Side-chain preferences of a minibinder against a Desulfosarcina PAS domain-containing protein

A glutamate, set in a loop between a valine and a lysine, stands out as a rare negative charge in a site rich in lysine and arginine. The site belongs to the target, a PAS domain-containing protein from Desulfosarcina, and the binder is a 66-residue miniprotein. Every structure and binding outcome described here is computed, and none is measured.

The target sequence, which may be one domain of the protein, is: MHETIEKKILSYEKQYKIIENAIVDVIWVVDVEKMHFTYISPSIEALSGYTADDIRRRPIKKQLAPESYQKAMEYLAEGHRKYKMGRSVKRKAEFELQHRDGSSYWVEVTAKFFKGENGKTQLFGVMRNISRQHAIEMERDELLRRLEASLSNEKILEAENEMLRGLLPICSGCKRIRDKTGKWWPVEEYVSMHSQADFSHTICPPCRKTIYPDMG

The starting binder is: STIKDRTMEALKDEYELDIKGLNRAERRENAKDQVIHMVFLYGVTMTDEEIEALADEGMELIASLD

Predicted starting complex, target first:
Amino acid sequence: MHETIEKKILSYEKQYKIIENAIVDVIWVVDVEKMHFTYISPSIEALSGYTADDIRRRPIKKQLAPESYQKAMEYLAEGHRKYKMGRSVKRKAEFELQHRDGSSYWVEVTAKFFKGENGKTQLFGVMRNISRQHAIEMERDELLRRLEASLSNEKILEAENEMLRGLLPICSGCKRIRDKTGKWWPVEEYVSMHSQADFSHTICPPCRKTIYPDMG
Amino acid sequence: STIKDRTMEALKDEYELDIKGLNRAERRENAKDQVIHMVFLYGVTMTDEEIEALADEGMELIASLD
């Protein structure tokens, strides 16, 4: 099946907008001890609503959601310890940040430690906007959770249904059927209550002979 | 010894960019946060009293830079 040239151009324009968003990744450097940006690329403005100068002047603690800040500090302390022991440390994680307009946005951060020109330990990072992908993944995960819960509930109901249909508690003497509340019903009433079946009354040949022995 | 020195150096380096324009309460919060960061980063043990005392020393440093 062939698309029109116009539809193909619109598809490429959509792809280019996606690529342009990926090109706007934010590169930054933080002095680990000061928690101060020594560099942040101007592309931060399109992502956060703040200029690079604004971001450098604001405490990093105020730029992240509280849980994300705690997660970042834990990663920083762990990574710093390993780096000081001479190990190679590279970490990728997701964080929720605060936009200038008060909303949240999500980024994926890939970062590694290095020794700066002043001899101090620094953290180099790349920040990618994942807000759209994150929202789609959250919706997918919620739908999957709801589906699994629905399937689990359906299996429970099917098992209960199969048990009820396979084992009807019937009195050995009078042949009545006991319902869930403990009440006993004639078979014909129970079947009528739990199905579309209606009963008509007739007499089988053996019973006819017993009740009407002189007839036929 | 080195945590105190590093904390004071960090406050001094931040002064022009982050601290100079702050009021006293904001400066105190900043100084305390820097102490807590150093404690956490280097995994040292400090009591709350020790943290507050070091933050007070930080405020003295900040005042000397005005």
């Amino acid at each position: 099946m062939h698309e029109t040239i116009e539809k193909k151009i619109l598809s490429y324009e959509k792809q280019y907008k996606i690529i342009e968003n990926a090109i706007v990744d934010v590169i930054w450097v933080v002095d680990v001890e000061k928690m101060h940006f020594t560099y942040i690329s101007p592309s931060i403005e399109a992502l956060s609503g703040y200029t690079a100068d604004d971001i450098r002047r604001r405490p990093i603690k105020k730029q992240l959601a509280p849980e994300s800040y705690q997660k970042a500090m834990e990663y920083l302390a762990e990574g710093h310890r390993k780096y000081k022991m001479g190990r190679s440390v590279k970490r990728k994680a997701e964080f929720e940040l605060q936009h200038r307009d008060g909303s949240s946005y999500w980024v994926e951060v890939t970062a590694k430690f290095f020794k700066g020109e002043n001899g101090k330990t620094q953290l180099f990072g790349v920040m990618r906007n994942i807000s759209r992908q994150h929202a789609i993944e959250m919706e997918r995960d919620e739908l999957l959770r709801r589906l699994e819960a629905s399937l689990s509930n359906e299996k429970i109901l099917e098992a209960e249904n199969e048990m009820l249909r396979g084992l009807l508690p019937i009195c050995s003497g009078c042949k009545r059927i006991r319902d869930k509340t403990g009440k006993w019903w004639p078979v014909e009433e129970y079947v009528s209550m739990h199905s579309q079946a209606d009963f008509s009354h007739t007499i089988c040949p053996p019973c006819r002979k017993t009740i009407y022995p002189d007839m036929g | 010894s080195t945590i105190k020195d590093r904390t004071m150096e960090a406050l001094k380096d931040e002064y022009e960019l982050d601290i100079k324009g702050l009021n006293r309460a904001e400066r105190r919060e900043n100084a305390k946060d820097q102490v807590i960061h150093m404690v956490f980063l280097y995994g040292v043990t400090m009591t709350d009293e020790e943290i507050e005392a070091l933050a007070d020393e930080g405020m003295e440093l900040i005042a000397s830079l005005d």

Each variant is built on and compared with the current lead, the best design up to that point. Changes always refer to the binder.

With Y42->R, in helix 2, predicted affinity falls. Neither the starting design nor this variant can be placed reliably on the target, so contacts cannot explain the cost of exchanging an aromatic ring for a positive charge.

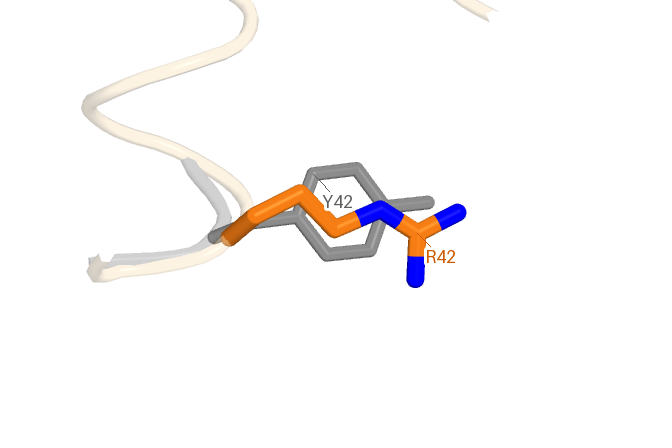
Y42->R, with the old binder laid onto the new pose, the old side chain gray and the new one orange; target residues, otherwise blue, are too distant to be drawn. Dashes in these pictures mark polar contacts in a single prediction; the text follows the consensus of the predictions, so the two can differ.

With E14->N, in helix 1, predicted affinity rises sharply, and the variant becomes the current lead. The binder now takes a well-defined position, with N14 hydrogen bonding to the backbone of target K34. An amide can donate a hydrogen bond where a carboxylate cannot, and removing a negative charge near target E33 may also help.

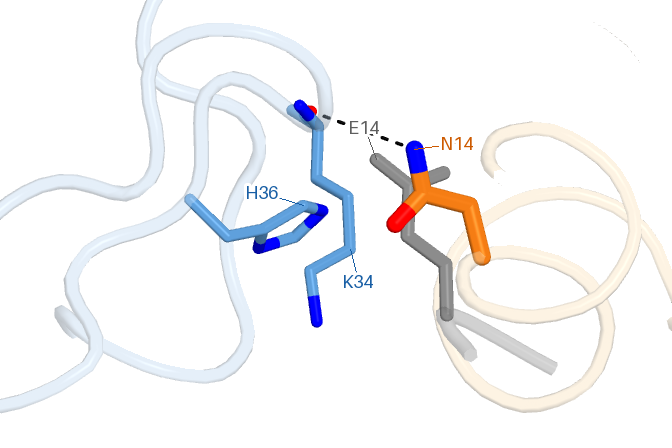
E14->N beside target K34 and H36.

M38->L, in helix 2, comes out far behind in the prediction. Either side chain rests against target E33, but binder H37 loses its contact with that glutamate. Branched leucine may fit less well than flexible methionine, although the contacts hardly account for so large a loss.

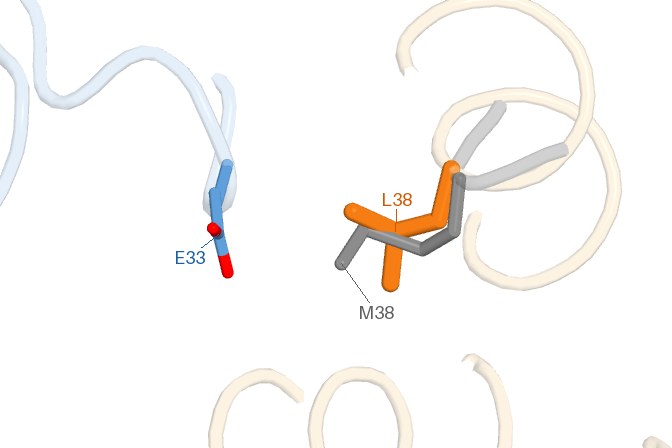
M38->L beside target E33.

On changing L41->H, a turn further along, the modelled interface deteriorates severely. L41 lies against target V32, E33, L76 and H80, and its backbone hydrogen bonds to H80. With histidine, no reliable pose remains, which suggests that this partly hydrophobic patch accommodates a polar ring poorly.

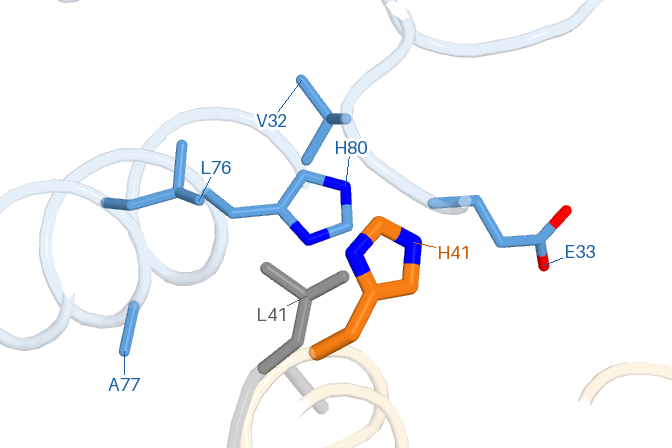
L41->H with target V32, E33, L76, A77 and H80.

The neighbouring change F40->I leaves computed binding about the same, and the current lead stands. Phenylalanine covers target M73, E74 and A77, whereas isoleucine only grazes M73 and A77; binder D18 also gains contact with target P59. Close packing at position 40 appears dispensable.

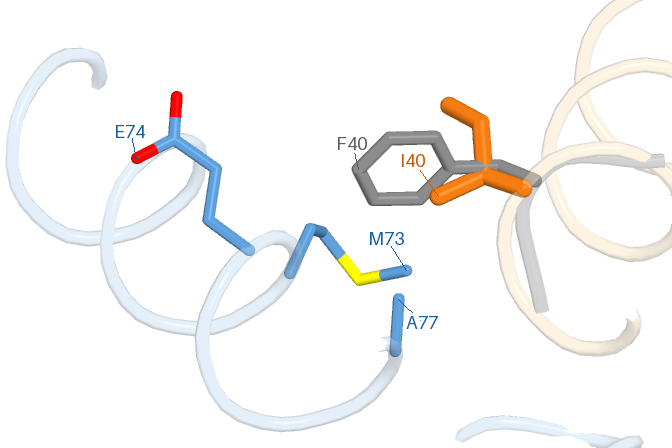
F40->I facing target M73, E74 and A77.

For R6->H, in helix 1, computed binding goes down. Histidine still touches target E33, but a hydrogen bond replaces arginine's salt bridge, and binder F40 comes away from target M73, E74 and A77. A long, positive side chain is probably the better partner for this glutamate.

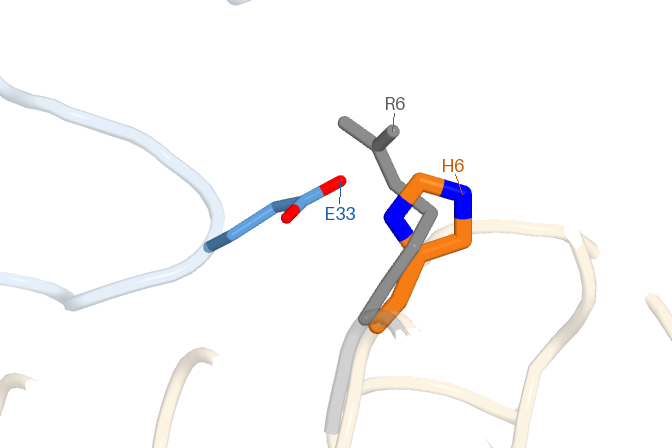
R6->H beside target E33.

The helix 2 combination F40->R + L41->F + Y42->W comes out behind in the prediction. R40 only brushes the target, and F41 reaches target F113 but leaves E33. W42 stays against target H80 and K84 while giving up tyrosine's packing and hydrogen bond with E33. The salt bridge from binder D13 to target K120 also disappears. A looser hold on E33 is a plausible cause, but no single change can be blamed.

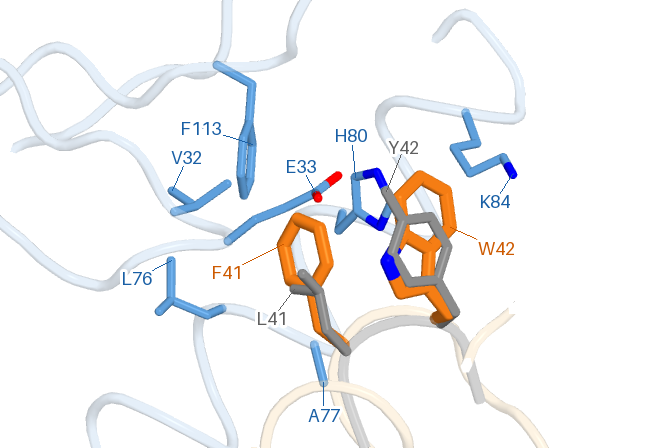
L41->F + Y42->W with target residues including V32, E33, H80, K84 and F113.

With L17->Y + F40->L + L41->F, predicted affinity falls. In helix 1, Y17 keeps leucine's contact with target R57 but loses H36. L40 merely skims target A77, and F41 again trades E33 for F113. Both variants containing F41 trail the current lead, though neither isolates its effect.

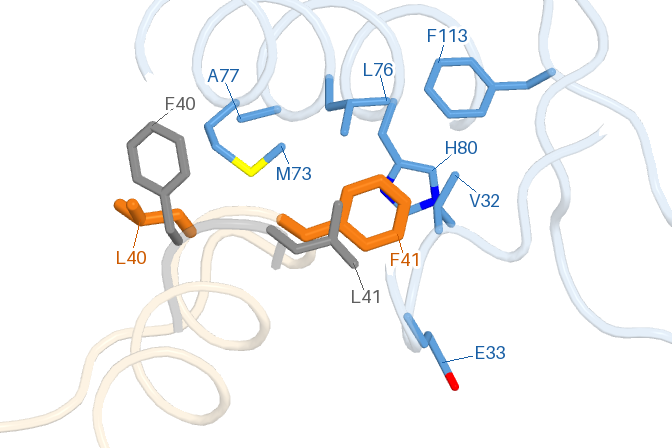
L41->F + F40->L with target residues including V32, E33, M73, H80 and F113.

D18->F, in the loop after helix 1, improves the modelled interface and is carried forward. Aspartate touches and hydrogen bonds to target H36, while phenylalanine lies along target R57, R58 and P59, where proline and the arginine stems probably offer a good surface for a ring. Binder N14 now hydrogen bonds to H36, binder A10 meets target K34, and binder E29 pairs with target K61. These gains apparently outweigh losses that include the salt bridge from binder D13 to target K120.

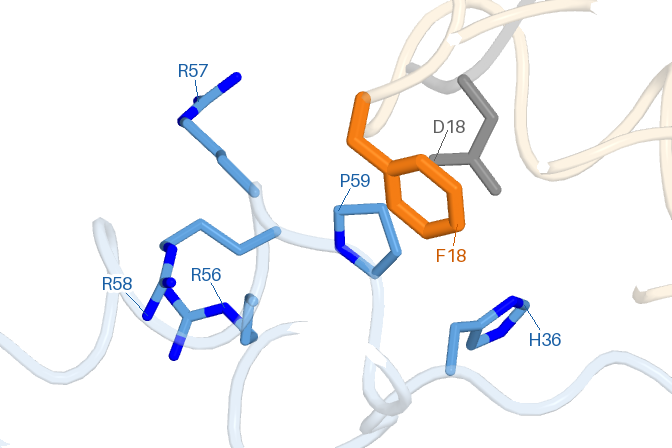
D18->F with target H36, R56, R57, R58 and P59.

Changing D13->N in helix 1 makes computed binding go down. Asparagine is nearly the same shape and still touches target K34, but cannot form aspartate's salt bridge with it. Binder E29 also loses its pairing with target K61. The charge at position 13 seems to matter beyond the packing.

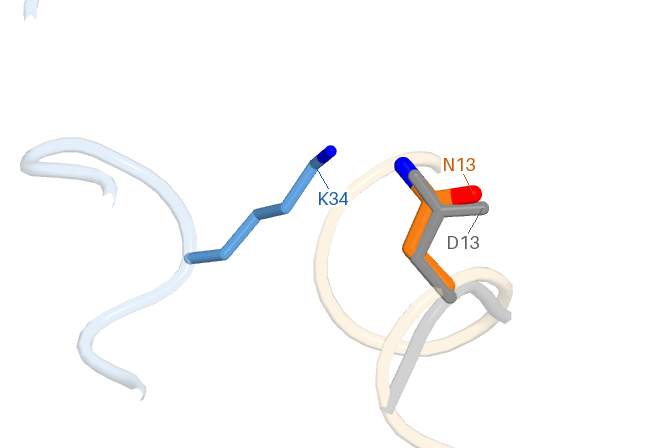
D13->N beside target K34.

The same exchange in helix 2, D33->N, sends predicted affinity steeply down. Binder D33 lies against target K61 and forms a salt bridge with it, whereas asparagine makes no lasting contact. The bridges from binder E29 to target K61 and K62 vanish too, suggesting that D33 steadies the whole charged cluster.

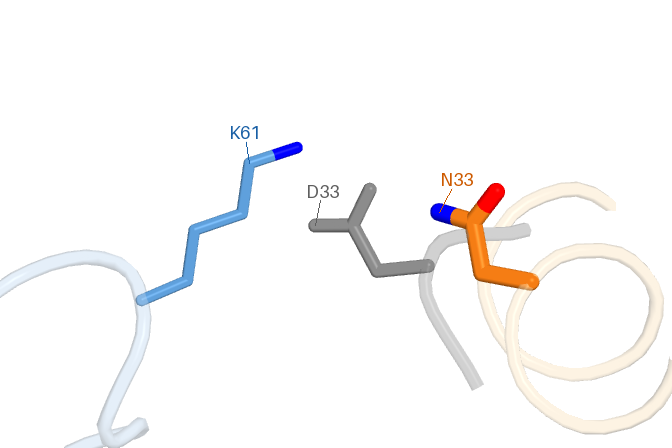
D33->N beside target K61.

L22->M + F40->M + T45->K comes out ahead in the prediction and becomes the current lead. Loop residue M22 reaches target P59, where leucine has no persistent contact. M40 retains phenylalanine's contacts with target M73 and E74, and binder H37 now also meets M73. Loop position 45 makes no stable contact before or after. The added packing may explain the gain, but the credit cannot be divided among the changes.

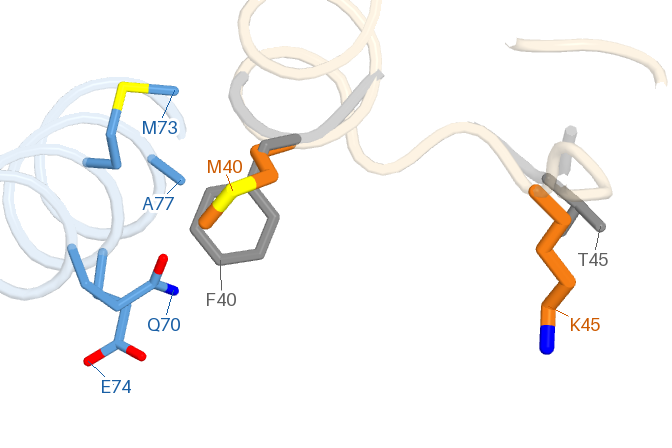
F40->M + T45->K with target Q70, M73, E74 and A77.

With E9->Y + D13->Y + N30->W, spanning helices 1 and 2, the modelled interface deteriorates. All the rings find target partners: Y9 meets K34, Y13 meets K34 and hydrogen bonds to H36, and W30 meets P59. However, the D13 salt bridge is gone, and binder N14, M22 and E29 lose their links to target H36, P59 and K62, respectively. Together, the aromatics seem to displace better interactions than they supply.

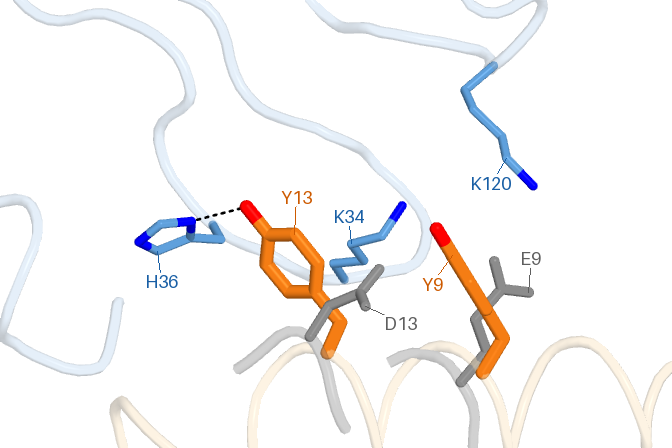
D13->Y + E9->Y with target K34, H36 and K120.

F18->W leaves predicted affinity essentially unchanged, so F18 stays. Tryptophan covers the same target stretch from R57 to P59 and extends to H36. This loop position evidently has room for a larger ring but gains little from it.

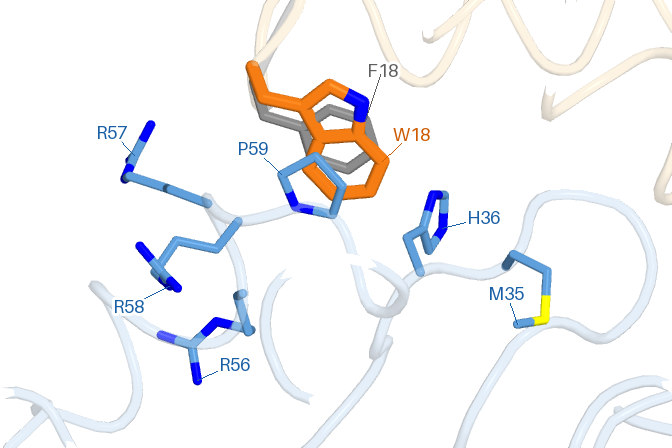
F18->W with target residues including H36, R57, R58 and P59.

For L41->R, computed binding goes down. Arginine preserves the packing with target V32, E33 and H80, hydrogen bonds to H80 and adds a salt bridge with E33. Binder E9 gains a bridge to target K34, while binder Y42 loses contact with H80. Arginine's aliphatic stem may partly imitate leucine, with the new bridges failing to repay the cost of confining a charge here.

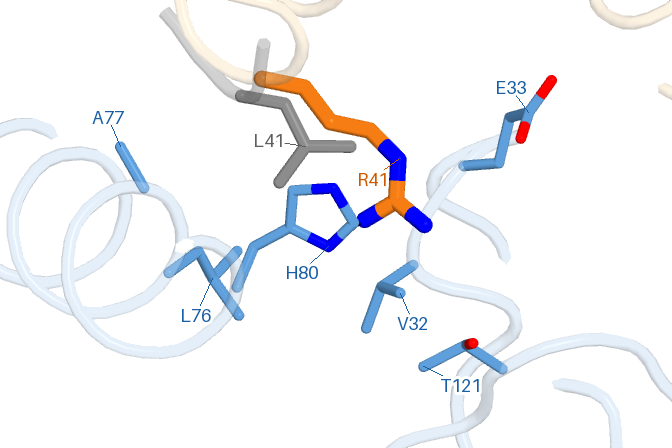
L41->R with target V32, E33, L76, A77, H80 and T121.

At the same position, L41->D comes out far behind in the prediction. The binder no longer settles into a dependable pose. Aspartate lacks leucine's nonpolar surface for target V32 and H80, and its charge would probably be repelled by target E33.

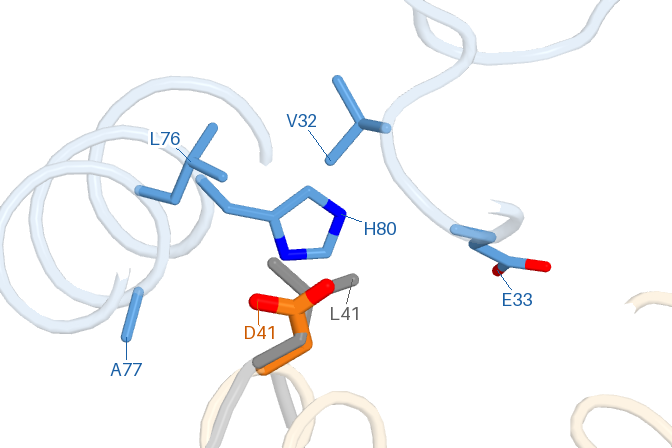
L41->D, laid onto the earlier design's pose, with target V32, E33, L76, A77 and H80.

With M22->I + Q34->W + M40->F, predicted affinity falls sharply. I22 loses methionine's contact with target P59, and F40 only grazes target A77. In helix 2, glutamine's hydrogen bond to the backbone of target E33 gives way to a glancing tryptophan contact. Since earlier leads tolerate F40, suspicion rests more on the other changes, though neither is tested alone.

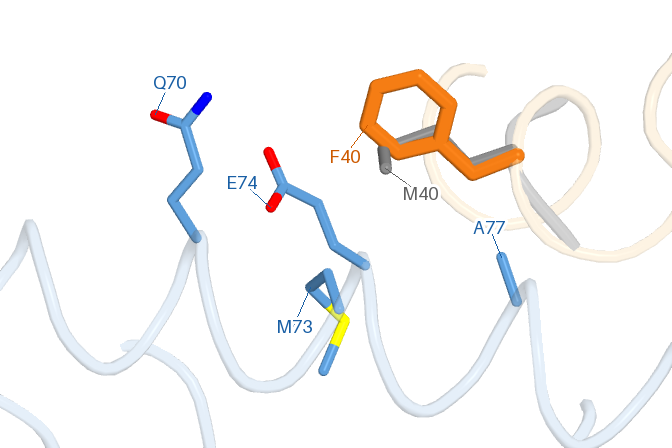
M40->F facing target Q70, M73, E74 and A77.

M40->Q comes out about level in the prediction and is not adopted. Glutamine touches target Q70, M73 and A77 only lightly, in place of methionine's closer fit with M73 and E74. As with isoleucine, reduced packing here seems to cost little.

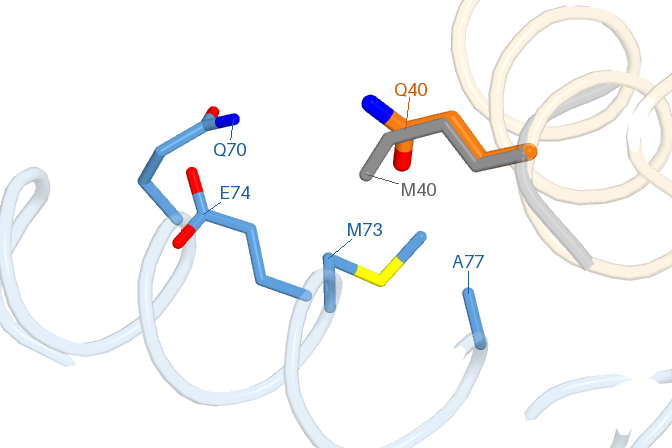
M40->Q facing target Q70, M73, E74 and A77.

The best design overall carries E14->N + D18->F + L22->M + F40->M + T45->K. Its interface is confidently modelled, and it stands far ahead of the start in the prediction.

Its sequence is: STIKDRTMEALKDNYELFIKGMNRAERRENAKDQVIHMVMLYGVKMTDEEIEALADEGMELIASLD

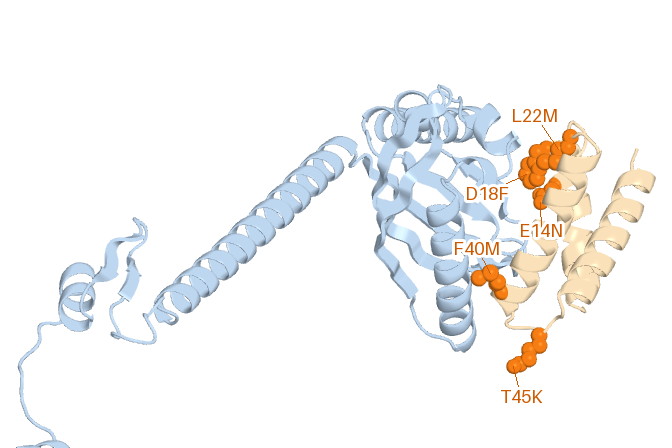
The whole final complex, with the target pale blue, the binder pale orange and the side chains that differ from the start as orange spheres.

The predictions favor a binder that surrounds the target loop from V32 to K34. This calls for a neutral amide at binder position 14 to bond with the loop's backbone, arginine at 6 to pair with target E33, methionine at 38 to lie against it, and leucine at 41 between target V32 and H80. Binder Q34, H37 and Y42 add hydrogen bonds to the same loop, although their separate contributions are less certain. The target's K34, K61 and K62 are met by acidic side chains at binder positions 13, 29 and especially 33. The target surface around P59 suits an aromatic ring at 18 and possibly methionine at 22, while position 40 accepts varied side chains.

The predictions argue against neutralizing binder D13 or D33, putting glutamate at 14, histidine at 6, leucine at 38 or arginine at 42, and placing a polar or charged residue at 41. They also disfavor combinations that add bulky aromatics at the expense of existing salt bridges and hydrogen bonds to the target loop.